# Reading an antibody interface on a silkworm fatty-acid binding protein

The starting design was an antibody Fv that sat across several loops and a helix of the cytosolic fatty-acid binding proteins domain-containing protein from Bombyx mori.

Target sequence: MSFLGKKYTFDRGENFDEFLKLIGLPEDQIQKHFQFKPTTTLIKEGDKYKIITVHNDDTKETVFESGVPFDETIDGGLKLKTTYTVDGNTVTQVIEHPNGNTTFKREYSDTELKVTITAENWDGTAYQYYNA

Starting design: VH: QVQLVQSGAEVKKPGASVKVSCKAFGYTFTKALIHWVRQAPGQGLEWVGWIVGRNGNTRYAQKFQGRVTMTRDTSISTAYMELSRLRSDDTAVYYCARDPTPFGGYYFDYWGQGTMVTVSS VL: DIQMTQSPSSVSASVGDRVTIACQASQSIGFVLNWYQQRPGKAPQLLIYKRTTLHSGVPSRFSGSGSGTDFTLTINSLQPEDFATYYCQQGFDEPLTFGGGTKLEIK

A model of the two together, with the target as the first chain:
Amino acid sequence: MSFLGKKYTFDRGENFDEFLKLIGLPEDQIQKHFQFKPTTTLIKEGDKYKIITVHNDDTKETVFESGVPFDETIDGGLKLKTTYTVDGNTVTQVIEHPNGNTTFKREYSDTELKVTITAENWDGTAYQYYNA
Amino acid sequence: QVQLVQSGAEVKKPGASVKVSCKAFGYTFTKALIHWVRQAPGQGLEWVGWIVGRNGNTRYAQKFQGRVTMTRDTSISTAYMELSRLRSDDTAVYYCARDPTPFGGYYFDYWGQGTMVTVSS
Amino acid sequence: DIQMTQSPSSVSASVGDRVTIACQASQSIGFVLNWYQQRPGKAPQLLIYKRTTLHSGVPSRFSGSGSGTDFTLTINSLQPEDFATYYCQQGFDEPLTFGGGTKLEIK
């Protein structure tokens, strides 16, 4: 509730460069990704939600209904079937890739956003931490 | 070193089926996709579909839906493409190609040598 | 389906020349544009993937640029082995599609 409409600014990541390699981001794009700190905001609009992410002066807006799959253009360049599920202060995004799902678990608090990133057929875990 | 080795050339009559094999070397077969791409004589490249090495899931271009079946055998690291109800405009070189990125955009980093399939009456 | 338009369809050039090949997508594909080289009678070989990344073993005289809908392959200081047909390919959405090809011929 208090997290809706709040702007979270990227603080740090753990193992995120390995995740970007896993999804095949070119090395120059991986380096460029870390030059700028993204901000993200979650908004509730009626029955739907919107995630607004600003990174390197580019804005991406994603509108979703909890539990309803749709085609989303994902970083790494694919349009993939994606489902966001809202449960209390947690928003879980599942992206269906041909060779397994990736999962972004967003845990919002008044002061922090913790993102846990996992993938099928991958032994690692990546994290992103944002401050309000 | 990654290598894809395909079965030999085939000559078929219209209405027949053809099954082309693609044996993979030098990587973990279950961690990547195999795409099939064809090239009619003197023409460009046309994507046929893909198969996931790990689970055998497939996706086909709509124009081949109902005529193509892609399979694989993980025990011998081999992918197969079967095209049925052949017609003269199916005459082409058929390539298998590896997509090494389990997640993200599609690209083909290593290609088989190609299998010529000729359909003539 | 995303249509990929390549230009020119052919180009004649001399060893040492700089050549550019254009590729245009019918809708935005971000940076998911790949380039392949095909010599006569051979399978295609990856040159550049995801717009700008050179595949292992590809000489630095090859480079890629562009974004969204408009992409360019550049070959600096053309070598004899570079006379081939070049294809762009979008990997953004199914069906995956290729440009019509650009044949690079010796002048």
């Amino acid at each position: 509730m208090s997290f809706l409409g709040k702007k979270y600014t990227f603080d740090r990541g753990e193992n995120f460069d390995e995740f970007l390699k896993l999804i095949g981001l070119p090395e120059d794009q991986i380096q460029k990704h870390f030059q700028f700190k993204p901000t993200t905001t979650l908004i509730k609009e009626g029955d739907k939600y919107k995630i607004i992410t600003v990174h390197n002066d580019d804005t991406k807006e994603t509108v979703f209904e909890s539990g309803v799959p749709f085609d989303e253009t994902i970083d790494g360049g694919l349009k993939l079937k994606t489902t966001y599920t809202v449960d209390g202060n947690t928003v879980t995004q599942v992206i269906e890739h041909p060779n397994g799902n990736t999962t972004f678990k967003r845990e919002y608090s008044d002061t922090e956003l913790k993102v846990t990133i996992t993938a099928e057929n991958w032994d690692g875990t990546a994290y992103q931490y944002y401050n309000a | 070193q990654v290598q894809l080795v395909q079965s030999g050339a085939e000559v078929k009559k219209p209405g027949a089926s053809v099954k082309v094999s693609c044996k993979a070397f030098g990587y973990t077969f279950t961690k990547a996709l195999i795409h099939w791409v064809r090239q009619a004589p003197g023409q460009g490249l046309e994507w046929v579909g893909w198969i996931v090495g790990r689970n055998g899931n497939t996706r086909y271009a709509q124009k081949f839906q109902g005529r193509v079946t892609m399979t694989r055998d993980t025990s011998i690291s081999t992918a197969y493409m079967e095209l049925s109800r052949l017609r003269s405009d199916d005459t082409a070189v058929y390539y298998c190609a590896r997509d090494p990125t389990p997640f993200g955009g599609y690209y083909f980093d290593y290609w088989g040598q190609g299998t010529m399939v000729t359909v003539s009456s | 389906d995303i249509q990929m338009t390549q230009s020119p369809s052919s180009v004649s050039a001399s060893v040492g020349d700089r050549v550019t090949i254009a590729c245009q997508a019918s809708q935005s594909i971000g940076f998911v544009l790949n380039w392949y080289q095909q010599r006569p009678g051979k399978a295609p070989q990856l040159l550049i993937y995801k717009r700008t990344t050179l595949h292992s073993g590809v000489p630095s005289r090859f480079s890629g640029s562009g974004s969204g809908t408009d992409f360019t392959l550049t070959i600096n200081s053309l070598q004899p082995e570079d006379f081939a047909t070049y294809y762009c390919q979008q990997g953004f959405d199914e069906p995956l599609t290729f440009g019509g090809g650009t044949k690079l011929e010796i002048k």

Antibody residues are labelled heavy or light, and numbering is sequential along each chain. Every structure and binding outcome here came from computation, not experiment.

Heavy Leu33, Trp50 and Val52 gathered around target Pro98, while heavy Lys31 made a backbone hydrogen bond to target Asn99. From CDR-H3, heavy Phe103 reached the target's helical Leu22 and Ile23. Light Phe31 and Phe92 rested against target Gly76 and Gly77, respectively.

## CDR-H3 and the loops around it

The first candidate changed heavy Pro102 to Ile, and predicted affinity increased. Proline had rested on target Asn99, whereas isoleucine met target Leu22, a natural partner for a branched hydrocarbon. Heavy Thr101 also gained a backbone hydrogen bond to target Asn99, perhaps because removing the proline ring freed the loop. This design became the reference, the running best on which candidates were built.

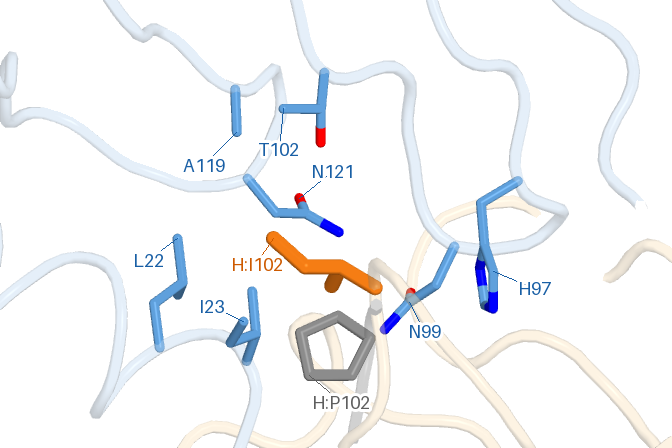
Heavy Pro102 to Ile near target Leu22 and Asn99, with the old side chain gray, the new one orange and target residues blue. Only one of the repeated predictions is pictured each time, with dashes for its possible hydrogen bonds; the text follows the consensus of the predictions, so the two can differ.

Changing light Ile29 to Val left computed binding about the same. Both side chains only grazed target Gly76, so there was apparently little to lose by trimming a carbon. The reference kept isoleucine.

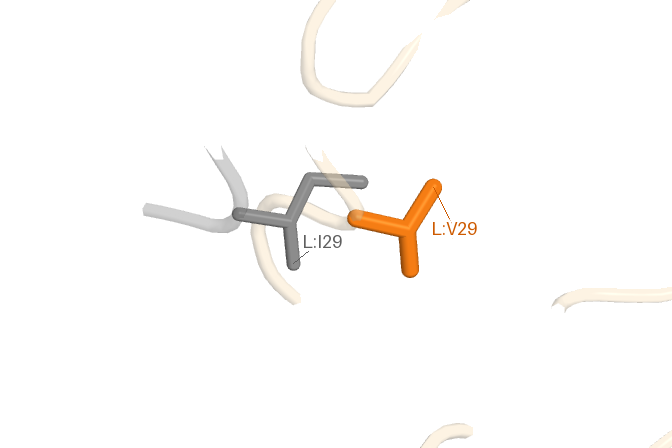
Light Ile29 to Val, with no target residue close enough to draw.

With heavy Val52 to Leu, computed binding went down sharply. Valine in CDR-H2 had pressed against target Pro98, but the leucine candidate could not be placed reliably on the target. The longer side chain may not have fitted, though no dependable structure showed this. Valine stayed.

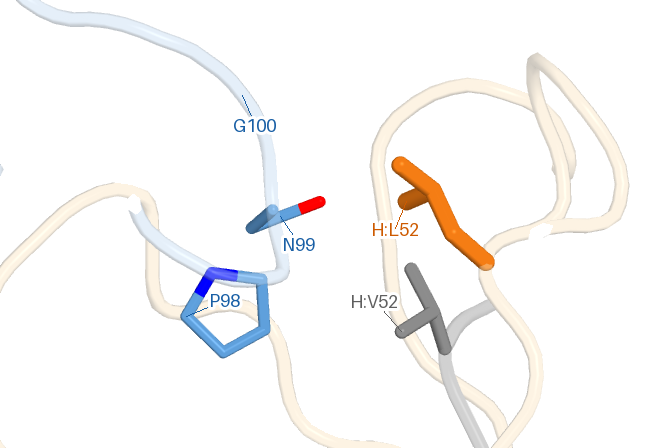
Heavy Val52 to Leu beside target Pro98, Asn99 and Gly100.

Heavy Tyr106 to Glu, paired with light Thr53 to Ser, ranked lower and was dropped. Tyrosine had brushed target His97 and Pro98; glutamate instead brushed target Leu78, a poor partner for a charge. Light position 53 remained marginal to target Pro26, while heavy Phe103 lost target Ile74 and Ile95. Neither substitution could be blamed alone.

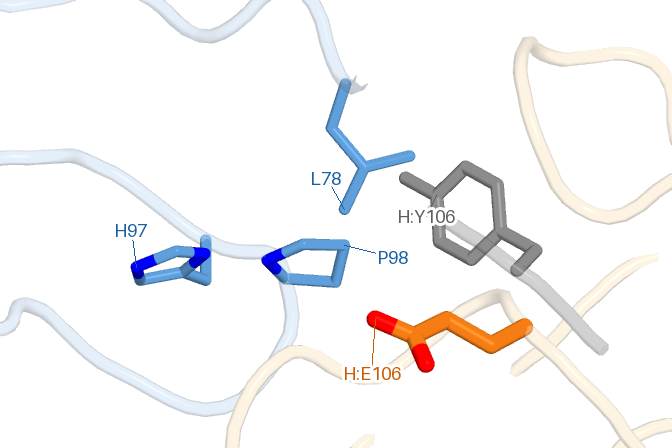
Heavy Tyr106 to Glu near target Leu78, His97 and Pro98.

Predicted affinity held steady for heavy Tyr107 to Arg with light Gly30 to His. Arginine skimmed target Ile23 and Gly24 where tyrosine had made no lasting contact, and histidine lost glycine's faint touch on target Gly76. Both sites seemed peripheral, and the reference stood.

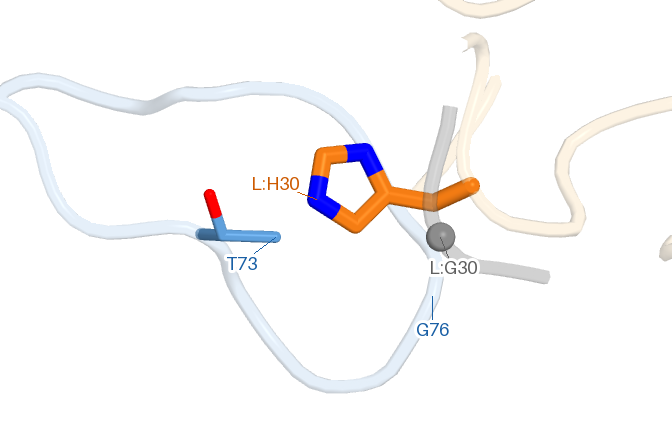
Light Gly30 to His near target Thr73 and Gly76.

## Along the target's Asn99 and Gly76 loops

Heavy Ala32 to His ranked level with the reference and was not retained. Alanine in CDR-H1 had lain just within reach of target Asn99, and histidine added only a glancing contact with target Asn121. New CDR-H3 contacts appeared without a clear benefit.

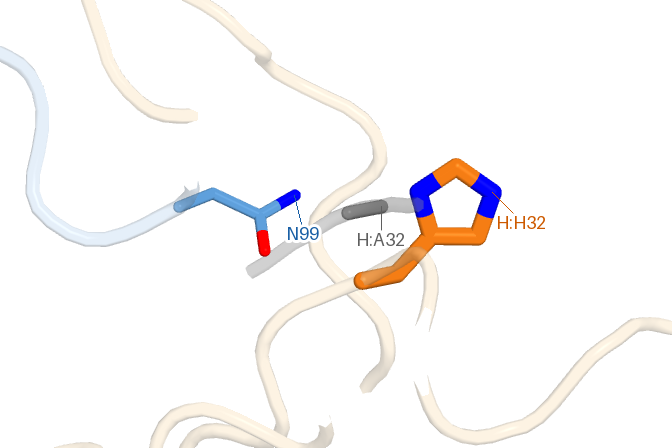
Heavy Ala32 to His beside target Asn99.

The substitution of heavy Gly105 to Arg was predicted to diminish binding. Glycine had lightly touched target Asp75 and Leu78, while arginine hydrogen-bonded to the backbones of target Ile23 and Asp75. However, the antibody shifted, and heavy Thr101 lost its bond to target Asn99. Making room for arginine probably cost more than its bonds returned, and glycine remained.

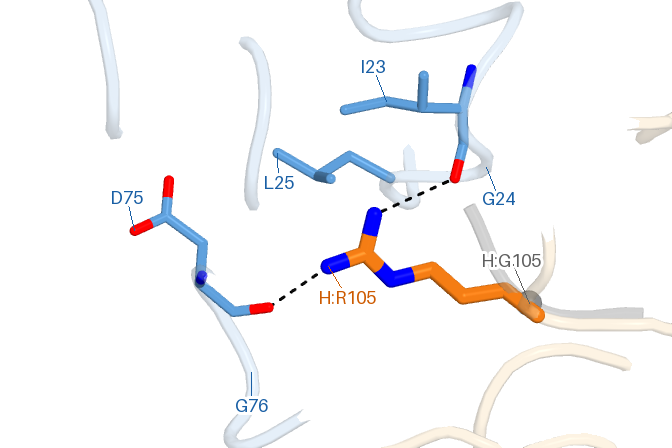
Heavy Gly105 to Arg near target Ile23, Gly24 and Asp75, with the old binder overlaid on the new pose.

Combining heavy Ala32 to Leu with light Gly30 to Pro decreased predicted affinity. The two sites kept their faint contacts with target Asn99 and Gly76, respectively, so the contacts did not explain the decline. Neither substitution was kept.

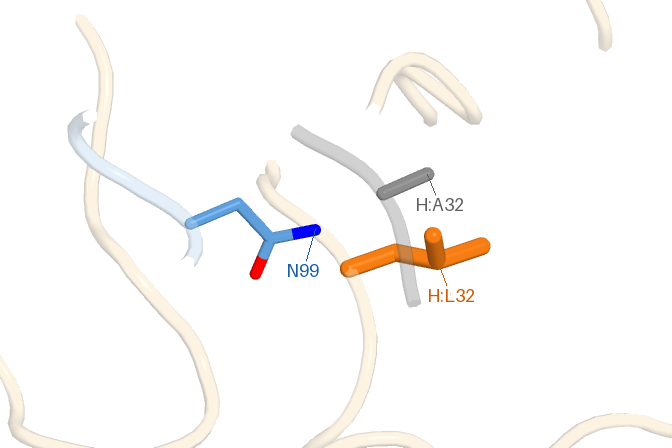
Heavy Ala32 to Leu beside target Asn99.

Light Phe31 to Gln together with light Tyr49 to Leu made little difference to computed binding. The phenylalanine had lain against target Asp75 and Gly76, and the framework tyrosine against target Gly24. Their replacements hardly reached the target, suggesting that this packing contributed little in this reference, which stayed unchanged.

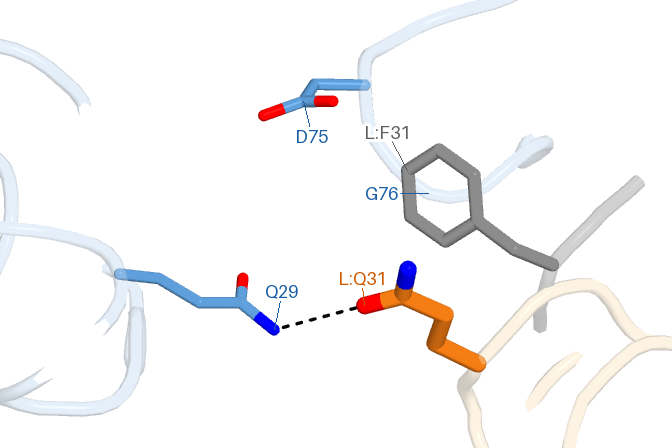
Light Phe31 to Gln near target Gln29, Asp75 and Gly76.

A candidate carrying heavy Arg54 to Ser and light Phe92 to Met ranked lower and was set aside. Methionine kept the contact with target Gly77 and added Leu78. Arginine had loosely bordered target Pro98 through Gly100, Glu120 and Asn121, but serine reached only Asn121. That shorter reach may have mattered, although the pairing left the cause open.

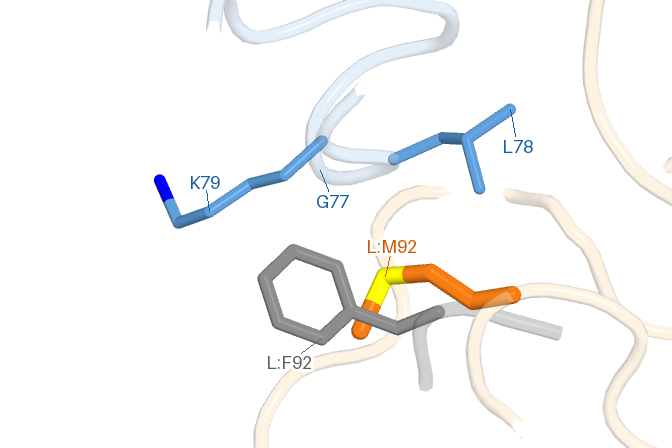
Light Phe92 to Met beside target Gly77, Leu78 and Lys79.

## The target's Ile74 and Pro98 surfaces

Changing heavy Gly104 to Leu was predicted to boost binding. Glycine had merely skirted the area around target Leu78; leucine settled against the target's strand residues Ile74 and Leu78, plausibly burying hydrophobic surface that glycine left open. Heavy Gly105 gained a backbone hydrogen bond to target His97, and light Val32 met target Leu78. This became the reference.

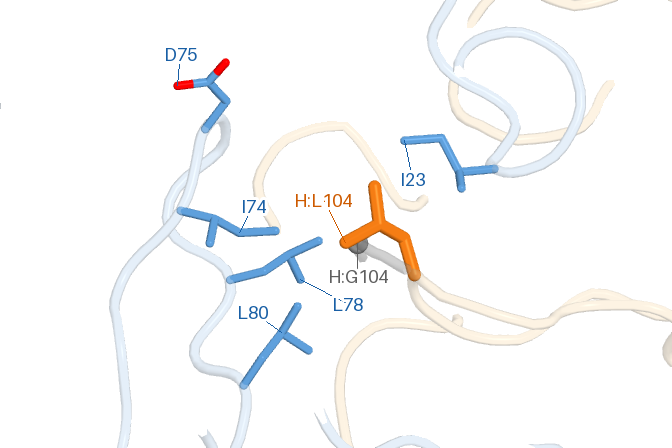
Heavy Gly104 to Leu among target Ile74, Leu78 and Leu80.

With heavy Leu33 to Met and heavy Leu104 to Phe, computed binding went up, and both were carried forward. Flexible methionine covered target Pro98 as well as Asn99, where leucine in the reference had covered only Asn99. Phenylalanine kept target Leu78 but lost Ile74, while heavy Ile102 gained target Ile23. Either substitution could have supplied the benefit.

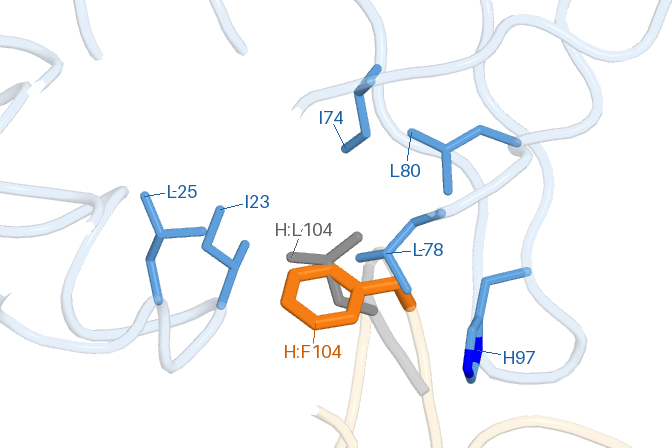
Heavy Leu104 to Phe near target Ile74, Leu78 and His97.

For heavy Met33 to Asn, predicted affinity decreased steeply. The short polar side chain gave up target Pro98 and scarcely met Asn99. The antibody moved, and heavy Lys31 lost both its backbone bond to target Asn99 and its salt bridge to target Asp123. A larger nonpolar residue seemed to steady this region, and methionine stayed.

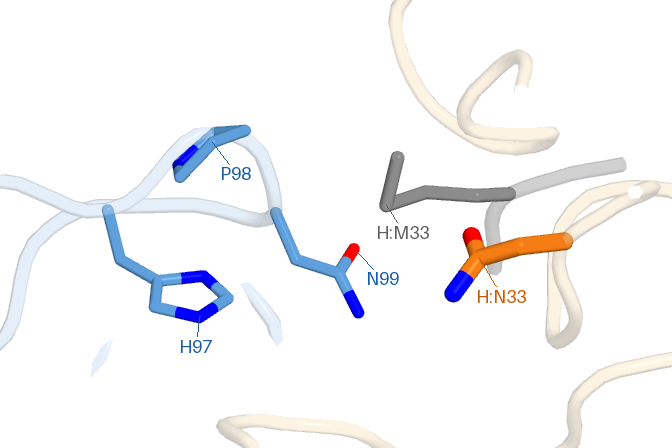
Heavy Met33 to Asn beside target His97, Pro98 and Asn99.

Heavy Phe103 to Leu plus heavy Phe104 to Leu ranked higher and became the reference. Heavy Leu103 kept target Ile23 and Ile95 and added Ile74, while giving up contacts including target Phe19 and Leu80. Heavy Leu104 extended from target Leu78 to Ile23, Ile74 and Asp75, and light Phe31 gained target Leu25 and Asp75. Two leucines may have shared this space more comfortably than two rings.

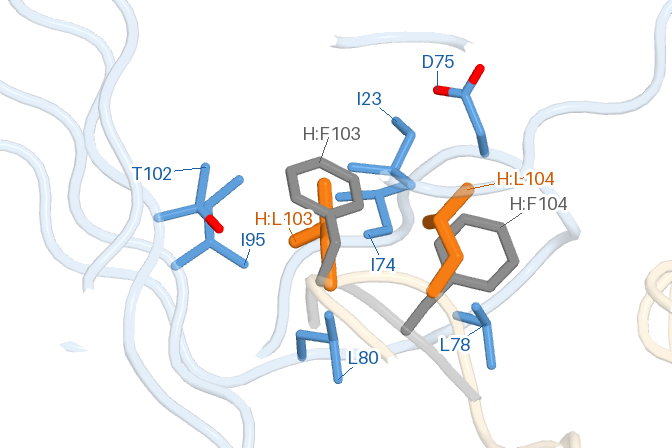
Heavy Phe103 to Leu and Phe104 to Leu among target Ile23, Ile74, Leu78 and Ile95.

## The rim around target Asp75

Pairing heavy Gly105 to Phe with heavy Tyr106 to Phe sent computed binding far down, and neither was kept. Heavy position 106 still met target Pro98, but the ring at heavy 105 made only weak contacts, and the backbone bond to target His97 disappeared. The antibody shifted, as it had with arginine there, suggesting crowding without isolating it as the cause.

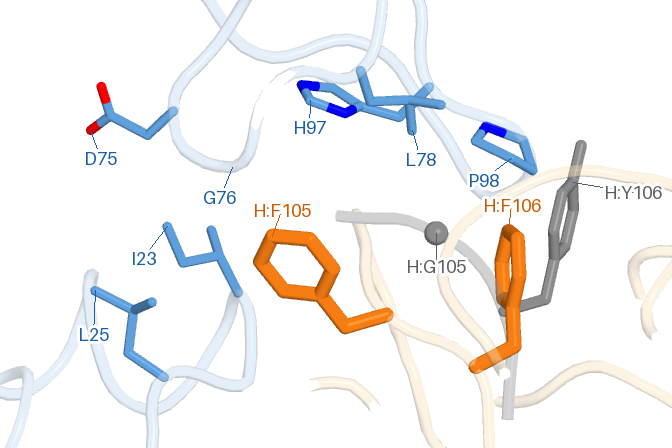
Heavy Gly105 to Phe and Tyr106 to Phe near target Asp75, His97 and Pro98, with the old binder overlaid on the new pose.

Light Phe31 to Asn ranked far lower and was discarded. The ring had spanned target Leu25, Pro26, Gln29, Asp75 and Gly76; with asparagine, no trustworthy arrangement of the complex emerged. Glutamine had been tolerated in an earlier paired candidate, so the ring may have grown more important as its contacts broadened, or the shorter asparagine may have suited the site less well.

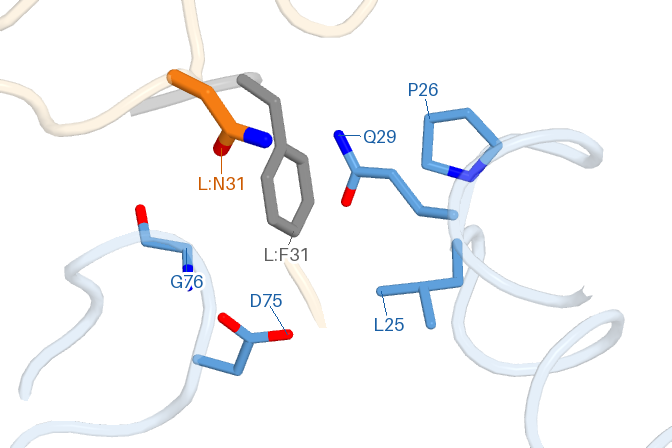
Light Phe31 to Asn near target Leu25, Pro26, Gln29, Asp75 and Gly76.

## What this target wants from a binder

The best design carried heavy Leu33 to Met, Pro102 to Ile, Phe103 to Leu and Gly104 to Leu, with the light chain unchanged. It ranked far higher than the start, and its interface was predicted with confidence.

Final design: VH: QVQLVQSGAEVKKPGASVKVSCKAFGYTFTKAMIHWVRQAPGQGLEWVGWIVGRNGNTRYAQKFQGRVTMTRDTSISTAYMELSRLRSDDTAVYYCARDPTILLGYYFDYWGQGTMVTVSS VL: DIQMTQSPSSVSASVGDRVTIACQASQSIGFVLNWYQQRPGKAPQLLIYKRTTLHSGVPSRFSGSGSGTDFTLTINSLQPEDFATYYCQQGFDEPLTFGGGTKLEIK

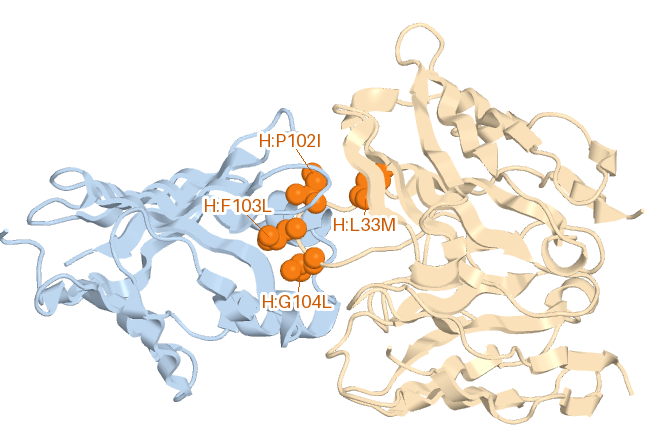
The final complex, with the target pale blue, the binder pale orange and side chains that differ from the start as orange spheres.

The predictions favored branched aliphatic side chains at heavy 102 to 104, against the hydrophobic surface of target Leu22, Ile23, Ile74, Leu78 and Ile95. Around target Pro98, they favored a nonpolar and aromatic cradle of heavy Met33, Trp50, Val52 and Tyr106. Light Phe31 and Phe92 covered the target's Gly76 loop, and modelled salt bridges joined heavy Lys31 to target Asp123 and light Arg51 to target Asp28, though neither charged residue was varied.

The predictions argued against bulk at heavy Gly105, leucine at heavy 52 and asparagine at heavy 33 or light 31. Overall, they favored filling the target's hydrophobic surface with moderately sized side chains while preserving the backbone hydrogen bonds to target His97 and Asn99.